Swapping side chains on a four-helix minibinder against holo-ACP synthase

The surface covered here is a greasy patch ringed by charge on holo-ACP synthase from Elusimicrobia bacterium UBA7019, an enzyme family that loads the phosphopantetheine arm onto acyl carrier protein. The binder is a 78-residue helical minibinder. Every structure and every effect on binding below is computed from models, and none has been tested at the bench.

Target sequence: MNIGIDIEEIKRFQKLLKDKNFIELVFSRDEIEYCSSKKKNAVQHFAVRFAGKEAVWKAINKSKKLVITDISFKNSVLGKPEVYIKGKKASYIDISFSHNKTTVVAVAVSSK

Starting binder sequence: SEERKRKAWFIVRRIVKLPPPEEESEEEKEEIREEAEEIGLEEAVEEFLEAYKSPDPEALDKALRILMKILKEVMEED

The two are predicted to dock like this:
């Protein structure tokens, strides 16, 4: 069992998210659509997904050659975030997001 | 090319985590320079780091935009 954690300051993403290339470099099309739909809360939704990619990377990268665009998140019908690796659901990875007004945190646990 | 893409990701991560210019971060900047040298991006990174120290937000925005475009192109390599 492997664990990864990452913490990010939300305000650092305010300027970065004005850059189309940064957004497309880091986030999938589905993630961009979902996060942008959150309007004034969009920045924190992007930030926590960046933290999530970092957390997953730390948890599983020892044995795999992955890049940041290989890792993405979609919400299940119940609203829980689920991890996708190279477009395939990675049920062996659990992810949890949390935030306050300034900070986001993501924790990834991999059973493999 | 997957290795180049991982190094481009490391550069993005360090840029996201750079402290404010008032707080000197020579270790963070040197790590960025080292990764840039390995993939041939030292000029674009140096222009960004120099602009990052500048009180001119327009110069920083321009340098960041150029660097992110190049990093995105690396991530999109065959």
């Amino acid at each position: 069992m492997n664990i990864g954690i990452d913490i990010e300051e939300i305000k650092r993403f305010q300027k970065l998210l004005k850059d189309k290339n940064f957004i497309e470099l880091v986030f999938s099309r589905d993630e961009i659509e979902y996060c942008s739909s959150k309007k004034k809360n969009a920045v924190q939704h992007f930030a926590v997904r960046f933290a999530g990619k970092e957390a997953v990377w730390k948890a599983i990268n020892k044995s795999k050659k992955l890049v940041i665009t290989d890792i993405s998140f979609k919400n299940s019908v119940l609203g829980k975030p689920e991890v996708y690796i190279k477009g395939k659901k990675a049920s062996y990875i659990d992810i949890s997001f949390s935030h306050n007004k300034t900070t986001v945190v993501a924790v990834a646990v991999s059973s493999k | 090319s997957e290795e180049r893409k991982r190094k481009a990701w490391f550069i993005v991560r360090r840029i996201v985590k750079l402290p404010p210019p008032e707080e000197e971060s020579e270790e963070e900047k040197e790590e960025i320079r080292e990764e840039a040298e390995e993939i041939g991006l030292e000029e674009a990174v140096e222009e960004f780091l120099e602009a990052y120290k500048s009180p001119d937000p327009e110069a920083l925005d321009k340098a960041l935009r150029i660097l992110m475009k190049i990093l995105k192109e690396v991530m999109e390599e065959d």

The middle of the target's patch is hydrophobic: F13, L16, F22, L25 and F50, all on helices, with V67 and I68 at one edge. Around it sit acidic residues (D6, E8, D19, E24, E54) and the basic K15. The binder meets this surface with its first and last helices. On helix 1, V12 and V16 lie against the greasy centre, W9 reaches I68 and K5 reaches V67, while R13 pairs with E54 and K17 with D6 and E8. Just after that helix, the backbone of L18 hydrogen-bonds to R12. On helix 4, L64, M68 and M75 add hydrophobic contact, D61 pairs with K15, and K72 pairs with E24. Helices 2 and 3 make no listed contact with the target.

1. The first mutant makes one swap on helix 1, R14->A. It is predicted to be neutral for binding, so the starting design stays the running best. R14 has no steady contact with the target, and neither does A14. The likely reading is that this long, charged side chain points away from the interface, where trimming it costs little.

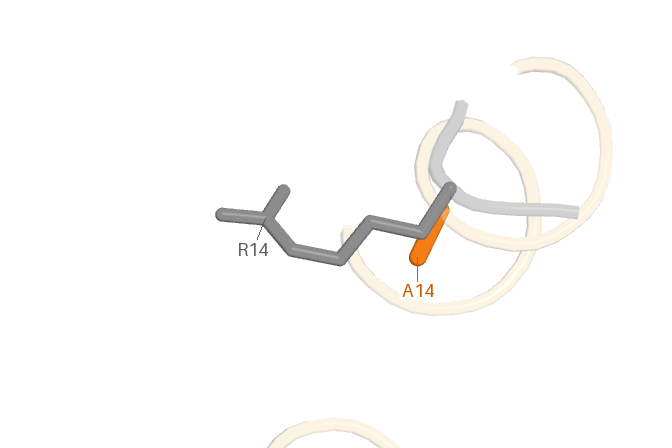
Close-up of R14->A, with the old side chain gray, the new one orange and the target blue; no target residue is close enough to be drawn. The close-ups each come from a single predicted structure, whose polar contacts are dashed; the text follows the consensus of the predictions, so the two can differ.

2. The next mutant combines K29->V on helix 2, V45->A on helix 3 and M68->F on helix 4. With these swaps, the binder is predicted to grip the target more tightly than the running best does, and all three are carried forward. Positions 29 and 45 touch nothing on the target before or after. M68 lies against the target's D19 and F22; F68 keeps both and adds L16, although the binder's L64 gives up its own contact with L16. The aromatic ring probably helps by offering a broad, flat face to greasy neighbours, but three swaps arrive together and the gain cannot yet be assigned.

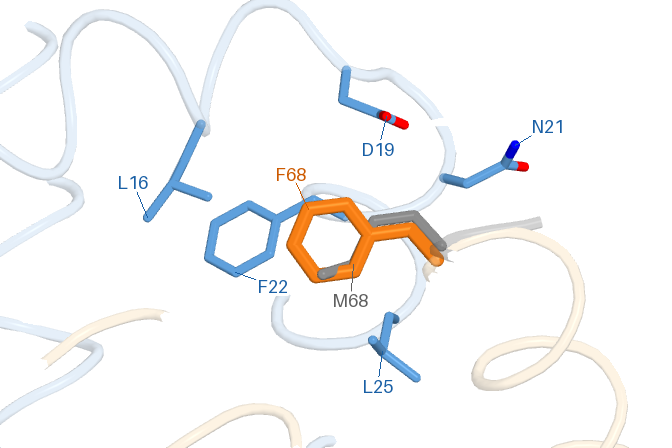
Close-up of M68->F, with the target's L16, D19, N21, F22 and L25 drawn.

3. This mutant reverses one of those swaps, F68->M, and leaves V29 and A45 in place. It is classed as affinity-reducing by prediction, so F68 stays. M68 again touches D19 and F22 but loses L16. Elsewhere, the binder's W9 gains V26 and K5 loses V67. Because only position 68 changes, the comparison isolates it: phenylalanine is favored over methionine here, plausibly for its larger aromatic surface.

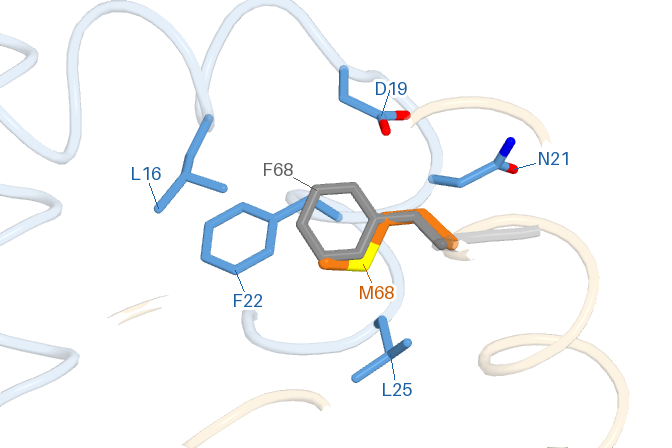
Close-up of F68->M, with the target's L16, D19, N21, F22 and L25 drawn.

4. Two swaps come together, V16->L on helix 1 and F68->K on helix 4. With them, the binder likely ranks far below the running best, which is kept. V16 sits among F13, L16, F22 and F50 of the target, and F68 against L16, D19 and F22. The model cannot place this mutant reliably, so its new contacts cannot be read. Lysine could in principle suit D19, but it probably pays for placing a charge beside L16 and F22. How much the extra bulk of L16 on the binder contributes is unknown.

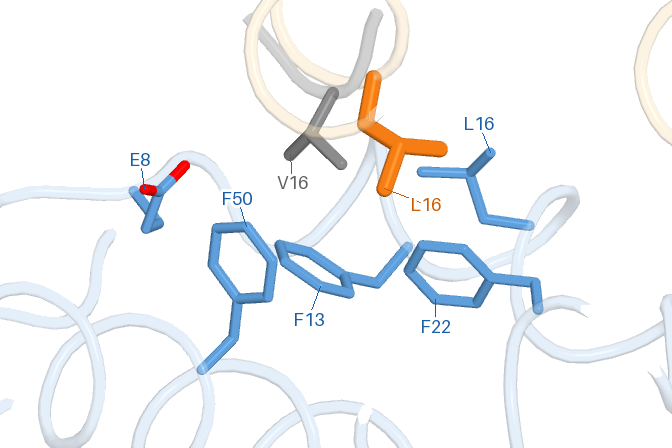
Close-up of V16->L, laid onto the earlier design's pose, with the target's E8, F13, L16, F22 and F50 drawn.

5. This mutant carries K5->R on helix 1, S25->V in a loop and M75->E near the end of helix 4. With all three applied, binding is predicted to go down, and none is kept. R5 only grazes V67 and T69, where K5 had lain against V67. Position 25 touches nothing either way. M75 covers L25 and V67, whereas E75 keeps only L25. A likely cost is the negative charge that glutamate brings to a greasy contact, though the trio is not separated. New contacts from W9 to V26 and from F10 to W57 do not make up the loss.

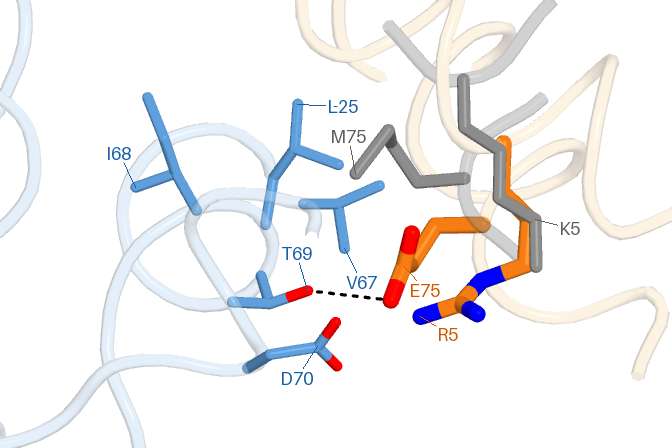
Close-up of M75->E and K5->R, with the target's L25, V67, I68, T69 and D70 drawn.

6. The swaps here are V12->P on helix 1, L18->V in the following loop and K72->F on helix 4. The mutant is predicted to bind the target far worse, and the running best stands. Before the change, V12 touches F22 and L25, the backbone of L18 bonds to R12, and K72 pairs with E24 while lying along N21 and L25. No trustworthy placement exists afterward. Proline disrupts helices, so the P12 swap may well disturb the helix that carries much of the interface; losing the charge of K72 could add to the damage.

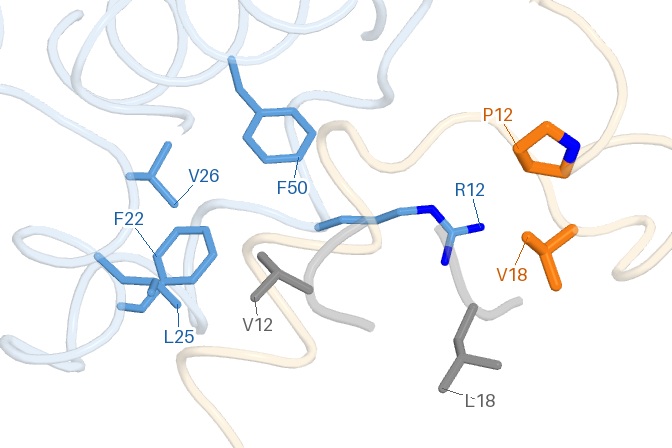
Close-up of V12->P and L18->V, laid onto the earlier design's pose, with the target's R12, F22, L25, V26 and F50 drawn.

7. Two neighbours on helix 1 change, V12->Y and R13->H. The pair is predicted to be strongly destabilizing for binding and is dropped. V12 is a compact contact for F22 and L25, and R13 makes a salt bridge with E54. The model gives no dependable position for either replacement. Histidine is mostly uncharged near neutral pH, so it is probably a weaker partner for E54, but the bulk of Y12 could matter as much.

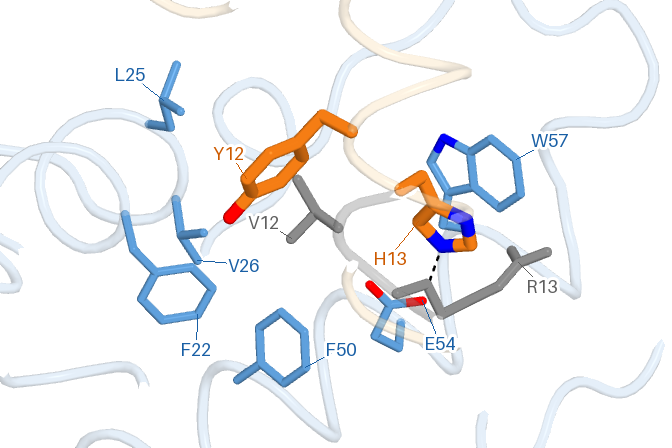
Close-up of V12->Y and R13->H, with the target's F22, L25, V26, F50, E54 and W57 drawn.

8. A single swap on helix 4, D61->R, reverses a charge. Once it is made, the binder is predicted to grip the target about as tightly as the running best does, and D61 is retained. D61 forms a salt bridge with the target's K15; R61 has no steady contact at all. F10 of the binder gains W57, which may offset the loss. Either way, this salt bridge appears to contribute little.

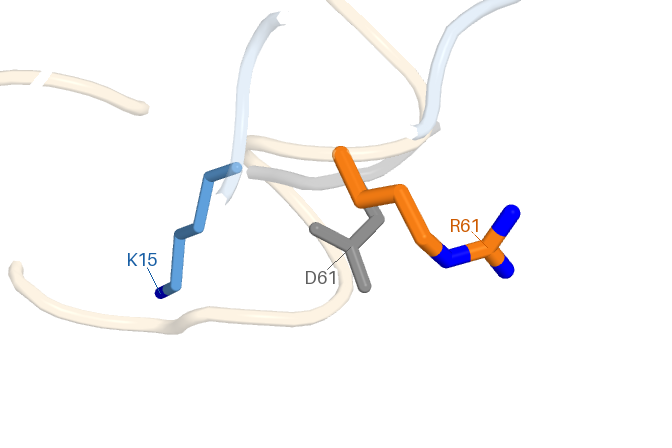
Close-up of D61->R, with the target's K15 drawn.

9. This mutant pairs I15->L on helix 1 with F68->Q on helix 4. Its predicted class is strongly affinity-reducing, and both swaps are discarded. I15 has no steady contact with the target, whereas F68 covers L16, D19 and F22. The new pose is too uncertain to interpret. Glutamine is polar and has no ring, so it is likely a poor substitute against L16 and F22, though the share owed to L15 stays open.

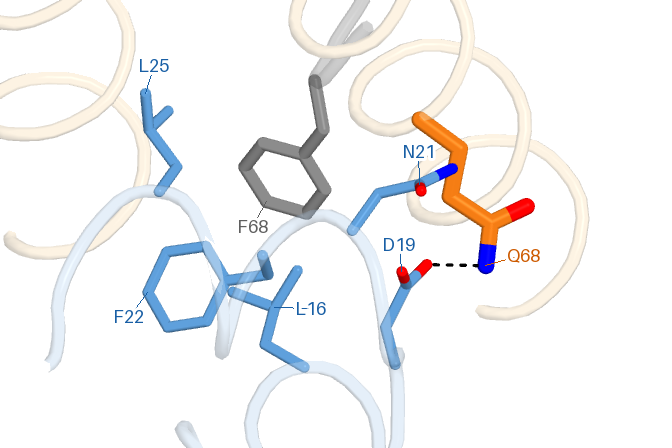
Close-up of F68->Q, with the target's L16, D19, N21, F22 and L25 drawn.

10. Three swaps fall at or just beyond the end of helix 1: R13->K, K17->M and P20->Q. With them, the binder likely ranks far below the running best, which remains unchanged. R13 pairs with E54, K17 pairs with D6 and E8, and P20 merely brushes R12. The mutant's contacts cannot be read with confidence. K13 keeps its positive charge, so the likelier loss is at M17, which is uncharged and faces two acids; the mutant does not prove it.

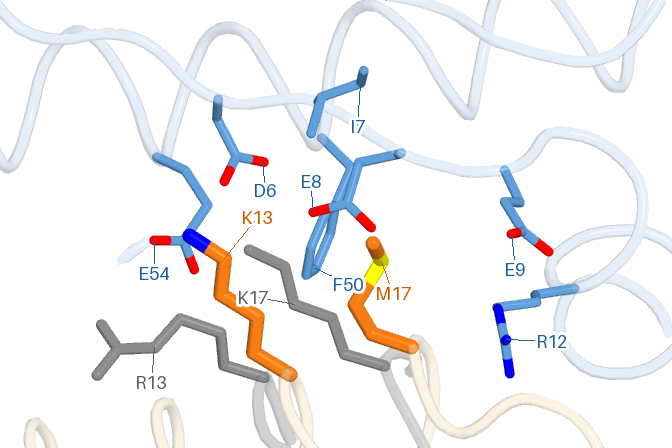
Close-up of R13->K and K17->M, laid onto the earlier design's pose, with the target's D6, I7, E8, E9, R12, F50 and E54 drawn.

11. Here I15->L and K17->Q on helix 1 join K69->V on helix 4. If all three are applied, binding is predicted to go down sharply, so none is adopted. I15 has no steady target contact, and K69 only skims N21. K17 is the one with a substantial role, its salt bridge to D6 and E8. Again the model offers no reliable pose. Glutamine is polar but uncharged, which probably leaves the two acids without a partner; I15->L cannot be cleared, having also been present in an earlier failure.

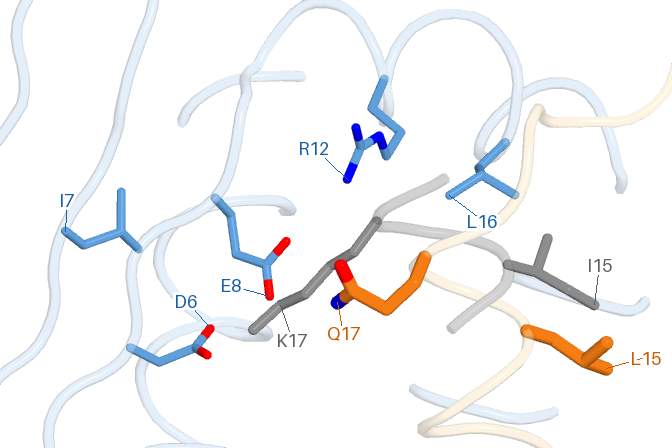
Close-up of K17->Q and I15->L, with the target's D6, I7, E8, R12 and L16 drawn.

12. The swaps are L18->Y and P20->A in the loop after helix 1, plus F68->L on helix 4. The mutant is predicted to bind the target worse, and F68, L18 and P20 all stay. Y18 just grazes R12, without the backbone hydrogen bond that L18 makes, and A20 loses the slight touch of P20. L68 keeps D19 and F22 but not L16. On helix 1, V12 also loses F22 and V16 loses L16. Leucine is greasy but smaller than phenylalanine and not aromatic, a plausible part of the cost.

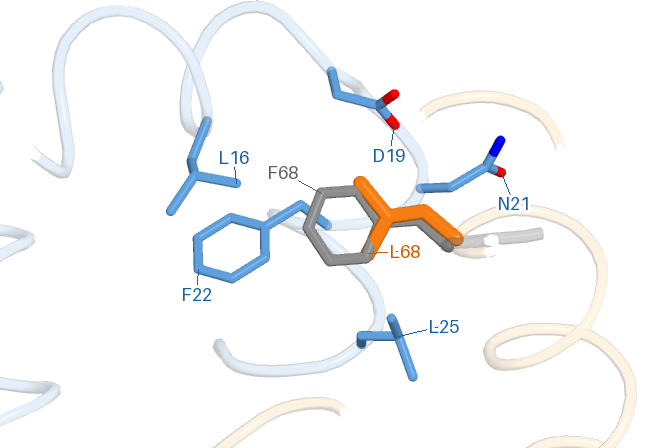
Close-up of F68->L, with the target's L16, D19, N21, F22 and L25 drawn.

13. One swap is made on helix 1, W9->M. It is predicted to be stabilizing for binding, and M9 joins the running best. W9 lies against F50, E54 and I68. M9 leaves the first two, keeps I68 and gains L25 and V67. F68 also picks up L25, while K5 loses V67. Methionine is slimmer and more flexible than tryptophan, so it may settle more easily among these aliphatic side chains. As a lone swap, it earns the credit.

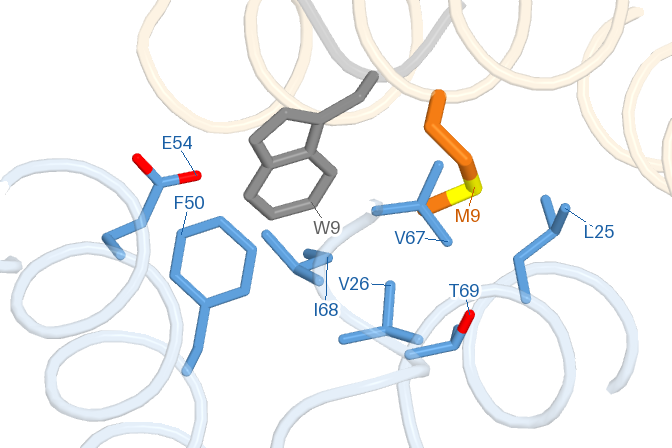
Close-up of W9->M, with the target's L25, V26, F50, E54, V67, I68 and T69 drawn.

14. Two swaps on helix 4 follow, L64->F and M75->A. Once they are made, the binder is predicted to grip the target more loosely than the running best does, and both are rejected. F64 makes firmer contact, with K15 and L16, than L64 does with L16 and D19. A75, however, only skims L25, which M75 covers properly. M9 loses I68, F68 loses L25, and K17 loses a hydrogen bond to the backbone of I7. Alanine is probably too short to fill the space of M75, but the two swaps are not separated.

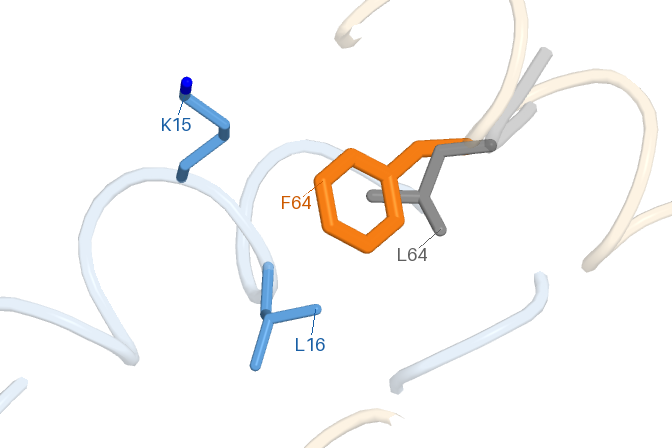
Close-up of L64->F, with the target's K15 and L16 drawn.

15. This mutant joins E50->K on helix 3 to R65->A on helix 4. It is classed as affinity-enhancing by prediction, and both swaps are carried forward. Position 50 has no steady contact with the target before or after, and position 65 lightly touches D19 and N21 in both forms. The contacts therefore do not explain the gain, nor show which swap supplies it.

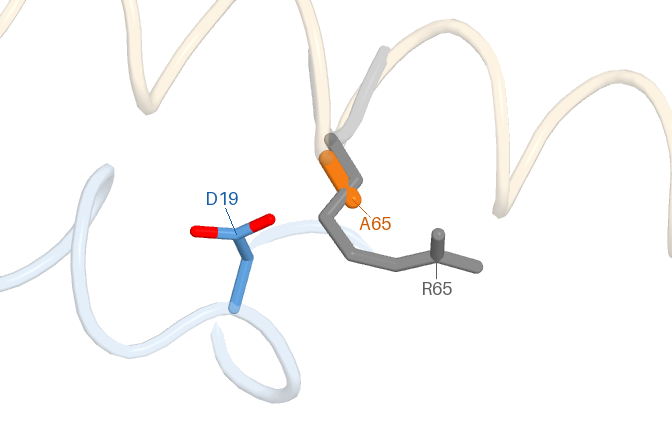
Close-up of R65->A, with the target's D19 drawn.

16. L60->A and F68->Y, both on helix 4, are tried together. With them, the binder likely ranks far below the running best, and neither is kept. L60 only brushes K15, and A60 touches nothing. F68 now covers L16, D19, F22 and L25; Y68 retains all but L16. K17 also loses its packing against E8. Tyrosine keeps the ring but adds a polar hydroxyl, which may be unwelcome in so greasy a spot.

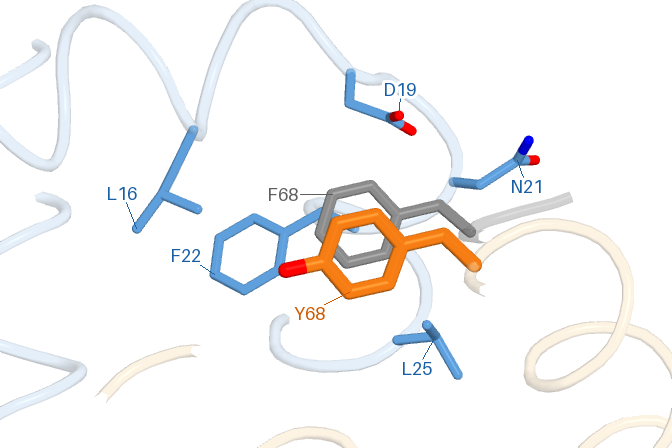
Close-up of F68->Y, with the target's L16, D19, N21, F22 and L25 drawn.

17. L60->A returns, now with A51->G on helix 3. If both are applied, binding is predicted to stay flat, and the running best is unchanged. Position 51 never touches the target, and A60 loses only the faint contact with K15. L71 also loses L25, without visible penalty. Since L60->A is tolerated in this company, it is unlikely to explain the steep drop seen when it accompanied F68->Y, which points to the tyrosine.

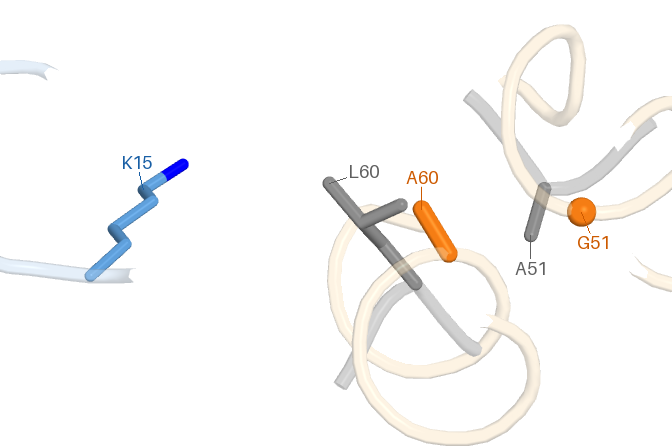
Close-up of L60->A and A51->G, with the target's K15 drawn.

The overall best is therefore the mutant from paragraph 15, which carries K29->V, V45->A, M68->F, W9->M, E50->K and R65->A. It is predicted to bind far better than the starting design, with a confidently modeled interface.

Final binder sequence: SEERKRKAMFIVRRIVKLPPPEEESEEEVEEIREEAEEIGLEEAAEEFLKAYKSPDPEALDKALAILFKILKEVMEED

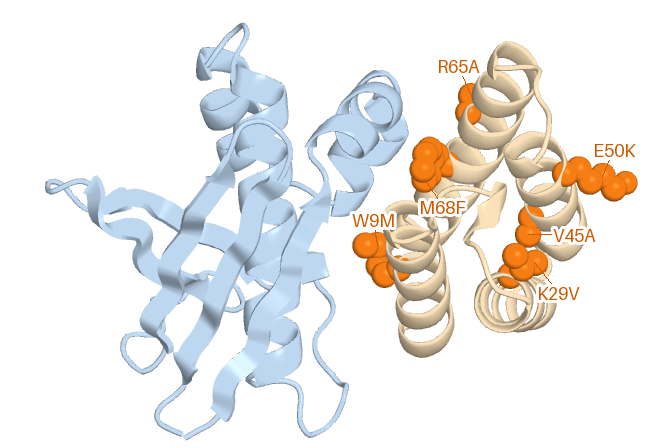
The whole final complex, with the target pale blue, the binder pale orange and the side chains that differ from the start shown as orange spheres.

What the predictions favor for this target is a greasy core held between two helices and framed by well-placed positive charge. Position 68 is the clearest case. It faces L16, D19, F22 and L25, and phenylalanine is preferred: methionine alone is worse, and leucine, tyrosine, glutamine and lysine all appear in weaker mutants, though always with company. Position 9 favors a slim, flexible methionine over tryptophan, beside L25 and I68. V12 and V16 serve F22 and the surrounding core as compact side chains; proline or tyrosine at 12 and leucine at 16 occur only in mutants that fare far worse, so caution is sensible even without proof. M75 covers L25, and both glutamate and alanine there accompany losses.

Among the charges, K17 opposite D6 and E8, R13 opposite E54 and K72 opposite E24 are best left alone, since every mutant that alters them falls far behind, although none tests them singly. The D61 pairing with K15 looks dispensable. Positions without steady contact are not all equal: R14->A is neutral, while E50->K belongs to a pair that helps for reasons the contacts do not reveal. The things to avoid are polar or charged groups at position 68, a helix breaker in helix 1, and the loss of positive charge facing the target's acids.